# Designing a minibinder against a DinB family protein

The target was a DinB family protein from Bacillaceae.

Target sequence: MNGTDTVVLNIKEIRRRSIKVWQAIPDDKLDWKPDKEAMTCVEMVRHVLESEYYYHLAIKNLGSLKEFDSPFEKIPLQSIKDELEFAASYHQQFLDMITTFSEEDLTNIQ

Starting binder: SFEEFLDELAEKSPALREIARLIREIARDYNNPEAIERLKELFHENPEDAVELAPAALGLYHVLSRRNSPVSVFSAWNQLFS

Modelled complex:
Amino acid sequence: MNGTDTVVLNIKEIRRRSIKVWQAIPDDKLDWKPDKEAMTCVEMVRHVLESEYYYHLAIKNLGSLKEFDSPFEKIPLQSIKDELEFAASYHQQFLDMITTFSEEDLTNIQ
Amino acid sequence: SFEEFLDELAEKSPALREIARLIREIARDYNNPEAIERLKELFHENPEDAVELAPAALGLYHVLSRRNSPVSVFSAWNQLFS
Repeated sequence: MNGTDTVVLNIKEIRRRSIKVWQAIPDDKLDWKPDKEAMTCVEMVRHVLESEYYYHLAIKNLGSLKEFDSPFEKIPLQSIKDELEFAASYHQQFLDMITTFSEEDLTNIQ
Repeated sequence: SFEEFLDELAEKSPALREIARLIREIARDYNNPEAIERLKELFHENPEDAVELAPAALGLYHVLSRRNSPVSVFSAWNQLFS
């Protein structure tokens, strides 16, 4: 198992554990938020999923993006299940990019 | 309010009380690796109790998301589960 395989396995395990926590949120709490200026539970889940895609693009750009035209912002907020299904291809794209990395590339993304 | 949320969390169990305390520490100073490491330990010690941890994770995520950078949010979230 090379360094790329280890990073991919870690990202997959992090996502698996995150999904367990997110799926434990009761459906009637998806719109809950700690105060009126905060994101709701479902908005925060989407924000993490979207942040992975931003990170993917920022790595390809070798730095932060000037503009972020997020596909996540183009759909209405959904259930946790549907948000995860929408994000699944973007998660796979992120993993696929990492599998192309050299050891030097891995050092630069961490 | 967020403080009332943390107070309610802290009443549910000794583990959730410690988590609420650590979230408050991180909210005061985001550069607190000891607090983050302790949260990781608490989350790993209770991997099968996701229902009980979900409110704590959302509270922590609320704190982390106020950093206003997608890269920072993604990185901080991943640290908890690494």

Nothing was measured in a lab: every structure and binding effect here is a model's prediction.

## Candidate 1: Y61F and S82A

The first candidate changed the binder's Y to F at position 61, in helix 4, and S to A at position 82, the last residue. Their original contacts were unknown because the starting binder could not be placed reliably.

According to the model, the pair likely had little effect on binding. Placement stayed uncertain, and the starting design remained the current lead.

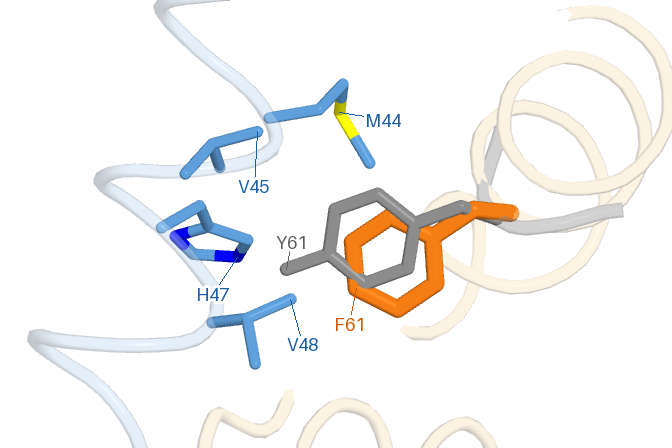
Y to F at position 61 near target M44, H47 and V48, with the old side chain gray, the new one orange and target residues blue. Here and below, any dashes link polar atoms that lie close in one sampled model; some don't hold up in repeat predictions, and the text doesn't count them.

## Candidate 2: V71E and F81M

Helix 5 received V to E at position 71 and F to M at position 81, again with no known starting contacts.

In simulations, this variant was predicted to bind more favorably, and it became the current lead. E71 lay against target Y54, while M81 touched target R17, S18 and V21 and hydrogen-bonded to R17 through its backbone. Flexible methionine may have fitted better than a rigid ring, but either substitution could have been responsible.

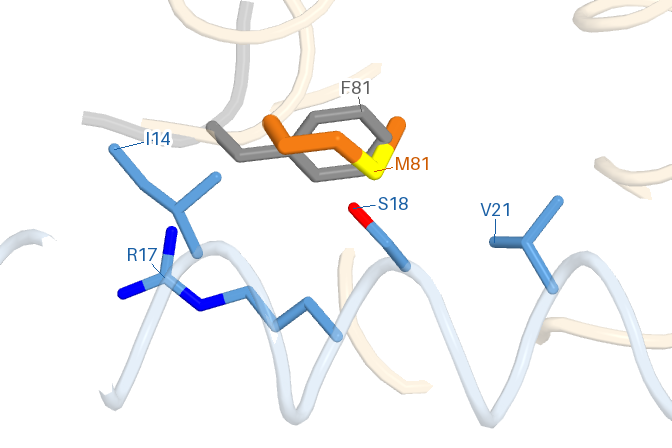
F to M at position 81, with target I14, R17, S18 and V21.

## Candidate 3: S1M and H62Y

Next came S to M at position 1 and H to Y at position 62. S1 had grazed target W32, while H62, in helix 4, had contacted the target's W32 to M44 stretch, hydrogen-bonding to M39's backbone.

Predicted affinity hardly moved, so the current lead stayed. M1 brushed target P34, and Y62 hydrogen-bonded to target D35, perhaps trading one polar contact for a comparable one.

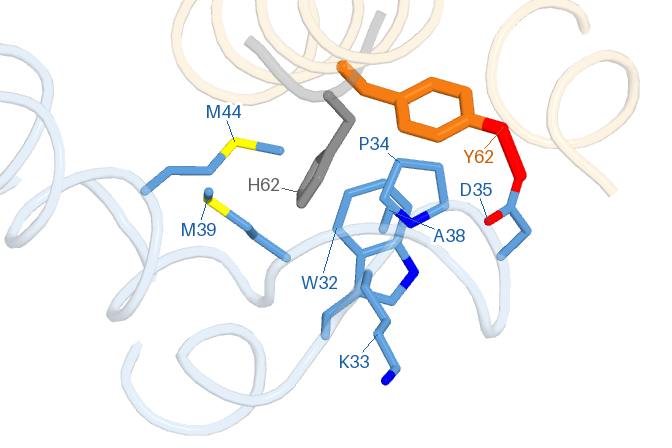
H to Y at position 62, with target P34, D35, M39 and M44.

## Candidate 4: P70I

This substitution was P to I at position 70, in helix 5, where proline had skimmed target H47 and S51.

The variant was expected to bind about as tightly as the current lead and was not kept. I70 rested on target S51, Y54 and F68, but binder E48 lost its salt bridge to target K20, possibly cancelling the benefit.

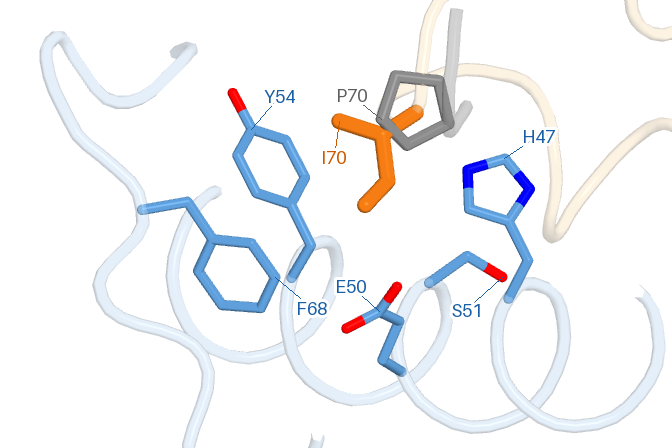
P to I at position 70, with target H47, S51, Y54 and F68.

## Candidate 5: V73K and F74M

Helix 5 took V to K at position 73 and F to M at position 74. V73 had touched target H47, and F74 target S51, E52 and Y55.

Against the current lead, predicted binding was judged worse, and the pair was dropped. No dependable binding arrangement emerged. The added charge, the missing aromatic ring, or both may have unsettled the helix's fit.

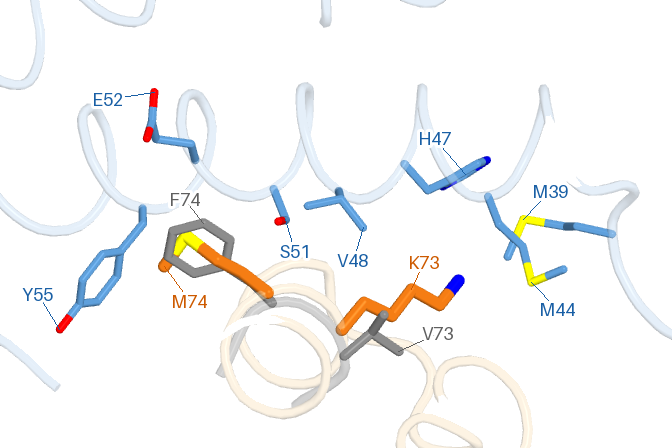
V to K at position 73 and F to M at position 74, with target H47, S51, E52 and Y55.

## Candidate 6: M81R

M to R at position 81 replaced the side chain lying against target R17, S18 and V21.

The model flagged a large affinity loss, so methionine stayed. The variant could not be positioned with confidence. Arginine plausibly met repulsion from target R17 and suited nonpolar V21 poorly.

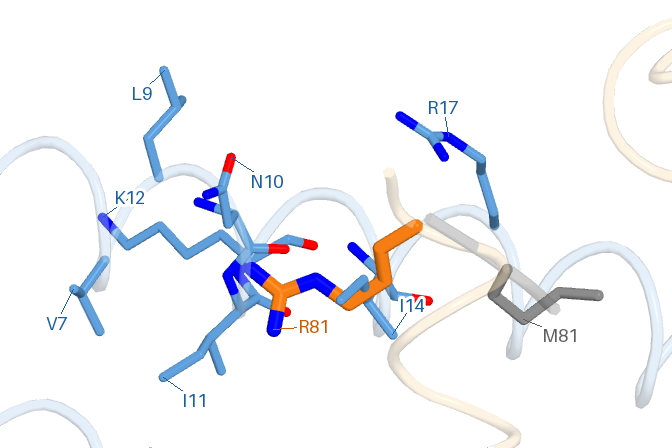
M to R at position 81, overlaid on the earlier design's pose, with target I14 and R17.

## Candidate 7: A50L and V51S

Helix 4 received A to L at position 50 and V to S at position 51. A50 had touched target V21, and V51 had only just reached target A24.

From what the model said, the pair likely enhanced binding greatly, making this the current lead. L50 spanned target K20, V21 and A24, and binder S51 met target P26. Further along, P55 gained target W32, and L58 gained target W22 and V45. A larger hydrophobic residue beside a smaller polar one may have seated the whole helix better, though neither was tested alone.

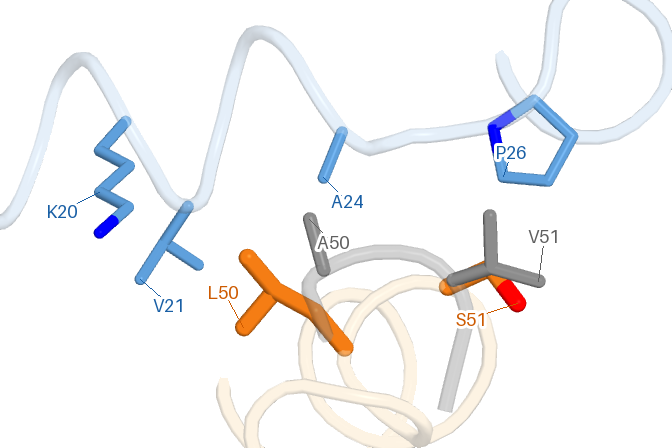
A to L at position 50 and V to S at position 51, with the old binder overlaid on the new pose beside target K20, V21, A24 and P26.

## Candidate 8: F43L and L58I

This candidate combined F to L at position 43 with L to I at position 58. F43, in helix 3, had no lasting target contact, whereas L58, in helix 4, nestled among target W22, I25, C41, M44 and V45.

The simulated variant was predicted to bind less favorably than the current lead and was set aside. L43 made no steady contact either, and I58 reached only target I25 and C41. Isoleucine branches nearer the backbone and probably fitted this hydrophobic pocket poorly, although position 43 may also have mattered.

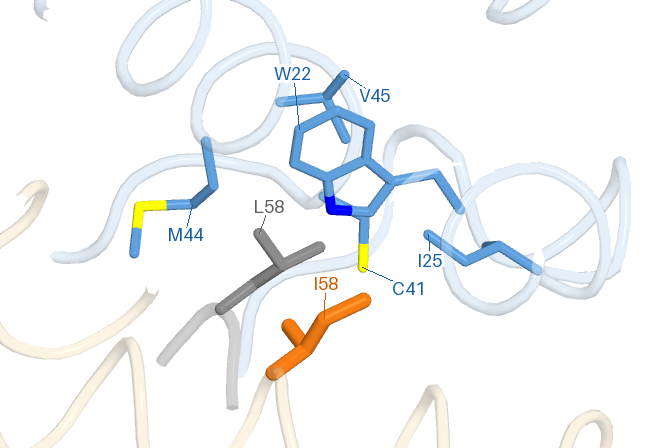
L to I at position 58, with target W22, I25, C41, M44 and V45.

## Candidate 9: L58A

L to A at position 58 changed the same pocket residue on its own.

Computed affinity declined, and leucine was retained. A58 merely grazed target C41, suggesting that a methyl group left the pocket largely empty.

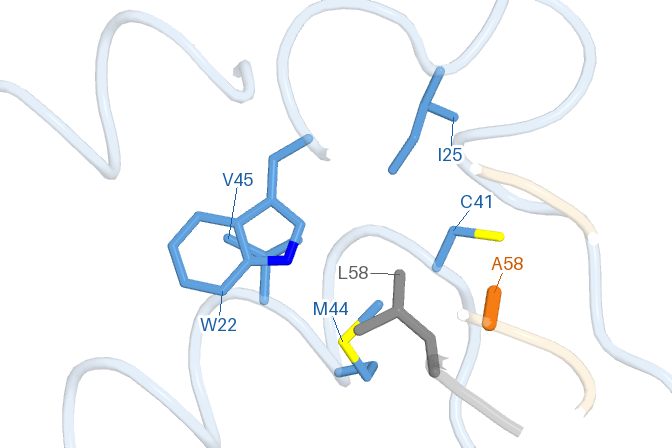
L to A at position 58, with target W22, I25, C41, M44 and V45.

## Candidate 10: L50N and F74L

Here the substitutions were L to N at position 50 and F to L at position 74. L50 had covered target K20, V21 and A24, and F74 target S51, E52, Y55 and F94.

The variant was predicted to bind less tightly than the current lead and was discarded. Polar N50 held no steady contact, and L74 lost target F94. Reduced hydrophobic packing at either site could explain the decline.

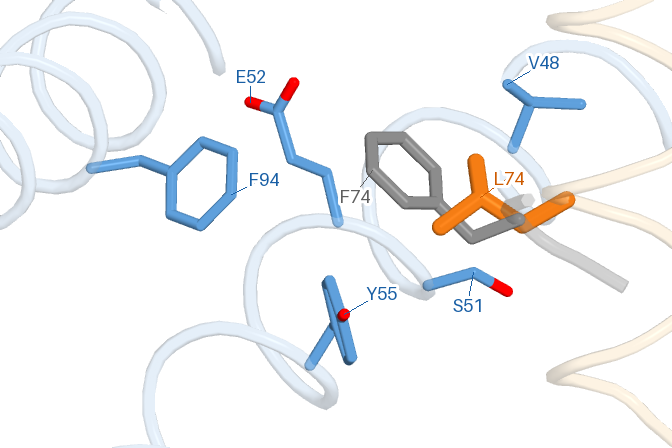
F to L at position 74, with target S51, E52, Y55 and F94.

## Candidate 11: Y61W

Y to W at position 61 replaced a tyrosine that leaned on target H47 and V48 and hydrogen-bonded to H47.

Modelled binding was judged worse than the current lead's, so tyrosine stayed. W61 added target M44 but lacked the hydrogen bond, and binder L58 lost target W22. The bulkier ring may have disturbed neighboring packing.

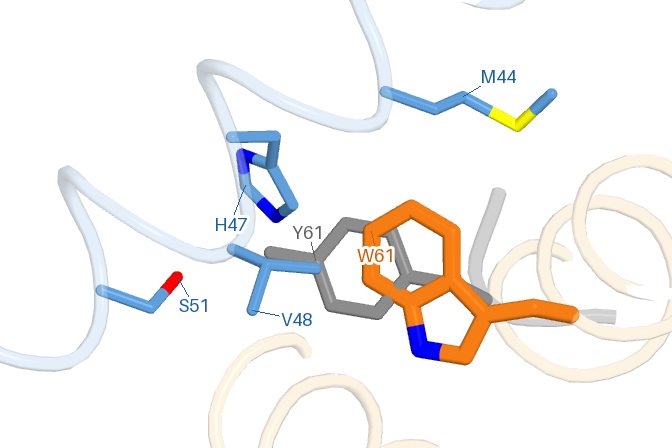
Y to W at position 61, with target M44, H47, V48 and S51.

## Candidate 12: H62D

H to D at position 62 altered a residue that by then touched target A38 and M44.

The model flagged an affinity gain, and this became the current lead. D62 kept both contacts and added target M39, including a hydrogen bond to its backbone, which a short carboxylate is well suited to accept. Binder R66 also formed a salt bridge with target D35, but that had appeared in losing candidates too, so it may not explain the gain.

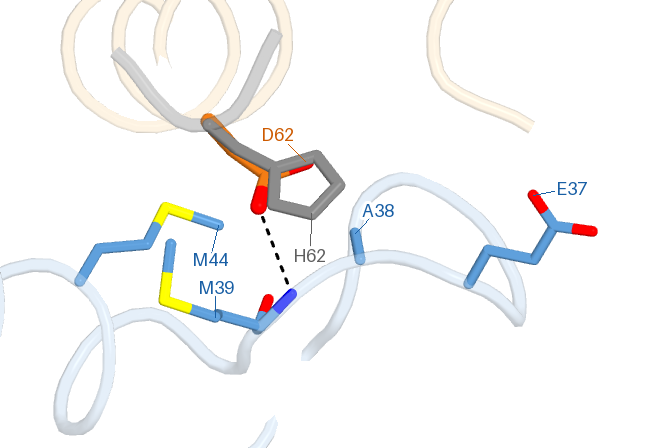
H to D at position 62, with target A38, M39 and M44.

## Candidate 13: F5W and E71R

This candidate paired F to W at position 5 with E to R at position 71. F5, in helix 1, had rested on target W32. E71 had touched target Y54 and Y55 and hydrogen-bonded to target S64.

By the model's account, the pair likely diminished binding sharply, and neither was kept. W5 still met target W32, R71 retained only target Y55, and binder Y61 lost hydrogen bonds to target S51 and the backbone of H47 and V48. Either substitution might have shifted the binder.

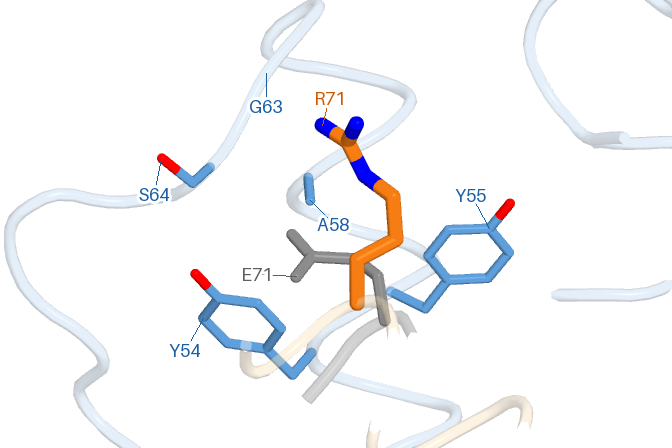
E to R at position 71, with target Y54, Y55 and S64.

## Candidate 14: L58V

L to V at position 58 returned to the pocket lined by target W22, I25, C41, M44 and V45.

In simulations, the variant was predicted to bind far less favorably, and the current lead stood. V58 reached only target C41 and M44, and binder Y61 lost hydrogen bonds to the target's backbone. Together with isoleucine and alanine, this suggested that the pocket needed both leucine's reach and its shape.

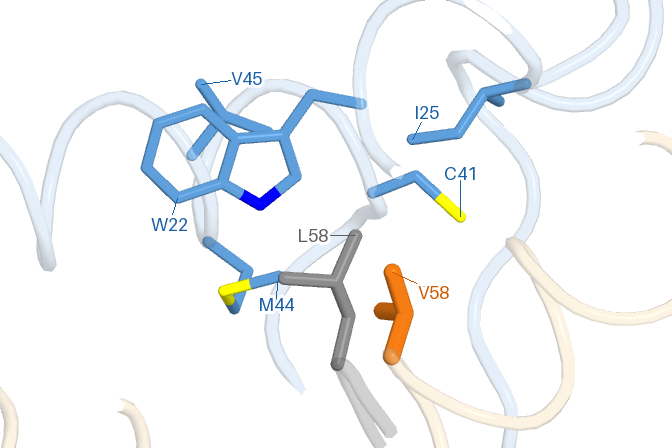
L to V at position 58, with target W22, I25, C41, M44 and V45.

## Candidate 15: P47E

P to E at position 47 changed a loop residue just before helix 4 that had no persistent target contact.

Predicted affinity improved, making this the current lead. E47 formed a salt bridge with target K20, probably supplying the charge partner that binder E48 had provided before candidate 7.

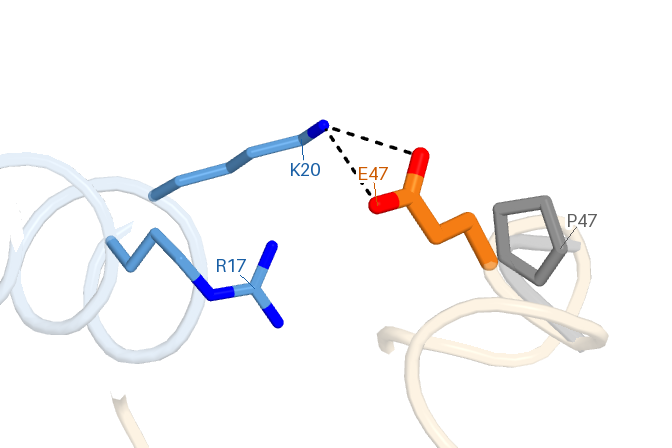
P to E at position 47, with target R17 and K20.

## Candidate 16: F5W

F to W at position 5, the residue resting on target W32, was now tried alone.

The variant was expected to bind far less tightly than the current lead and was rejected. W5 kept that contact, but binder F2 lost its backbone hydrogen bond to target D35, and binder A54 lost target I25. The larger ring may have pushed nearby surfaces apart. It could also account for candidate 13, leaving arginine's effect at position 71 unresolved.

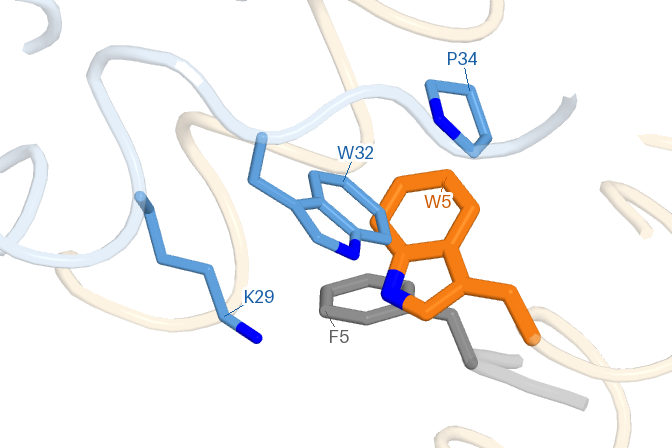
F to W at position 5, with target K29, W32 and P34.

## What this target wants from a binder

Candidate 15 was best overall, with far better predicted binding than the start. Its new residues were E47, L50, S51, D62, E71 and M81.

Final binder: SFEEFLDELAEKSPALREIARLIREIARDYNNPEAIERLKELFHENEEDLSELAPAALGLYDVLSRRNSPESVFSAWNQLMS

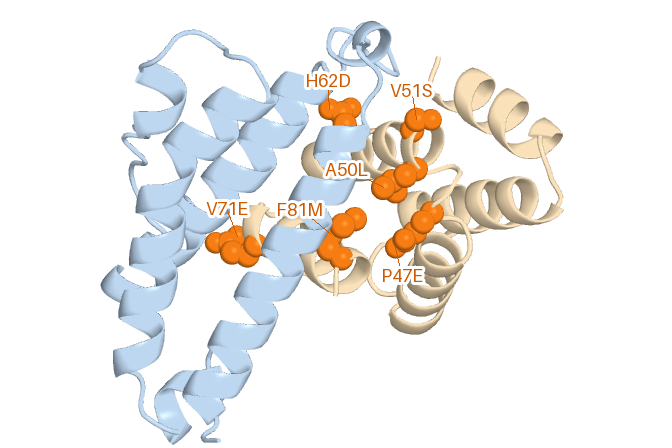
The final complex, with the target pale blue, the binder pale orange and side chains that differ from the start as orange spheres.

The predictions favored an interface carried by binder helices 4 and 5. Leucine at position 58 filled the pocket around target W22, and tyrosine at 61 combined packing with hydrogen bonds at target H47 and S51. Methionine at 81 suited the patch near target V21, while helix 1 offered phenylalanine at 5 to target W32. Leucine at 50, serine at 51, glutamate at 71 and phenylalanine at 74 were supported only by paired substitutions.

Acidic residues were favored where they had a partner: glutamate at 47 for target K20, and aspartate at 62 for the backbone of target M39. The predictions argued against shorter or beta-branched residues at 58, tryptophan at 5 or 61, and arginine at 81.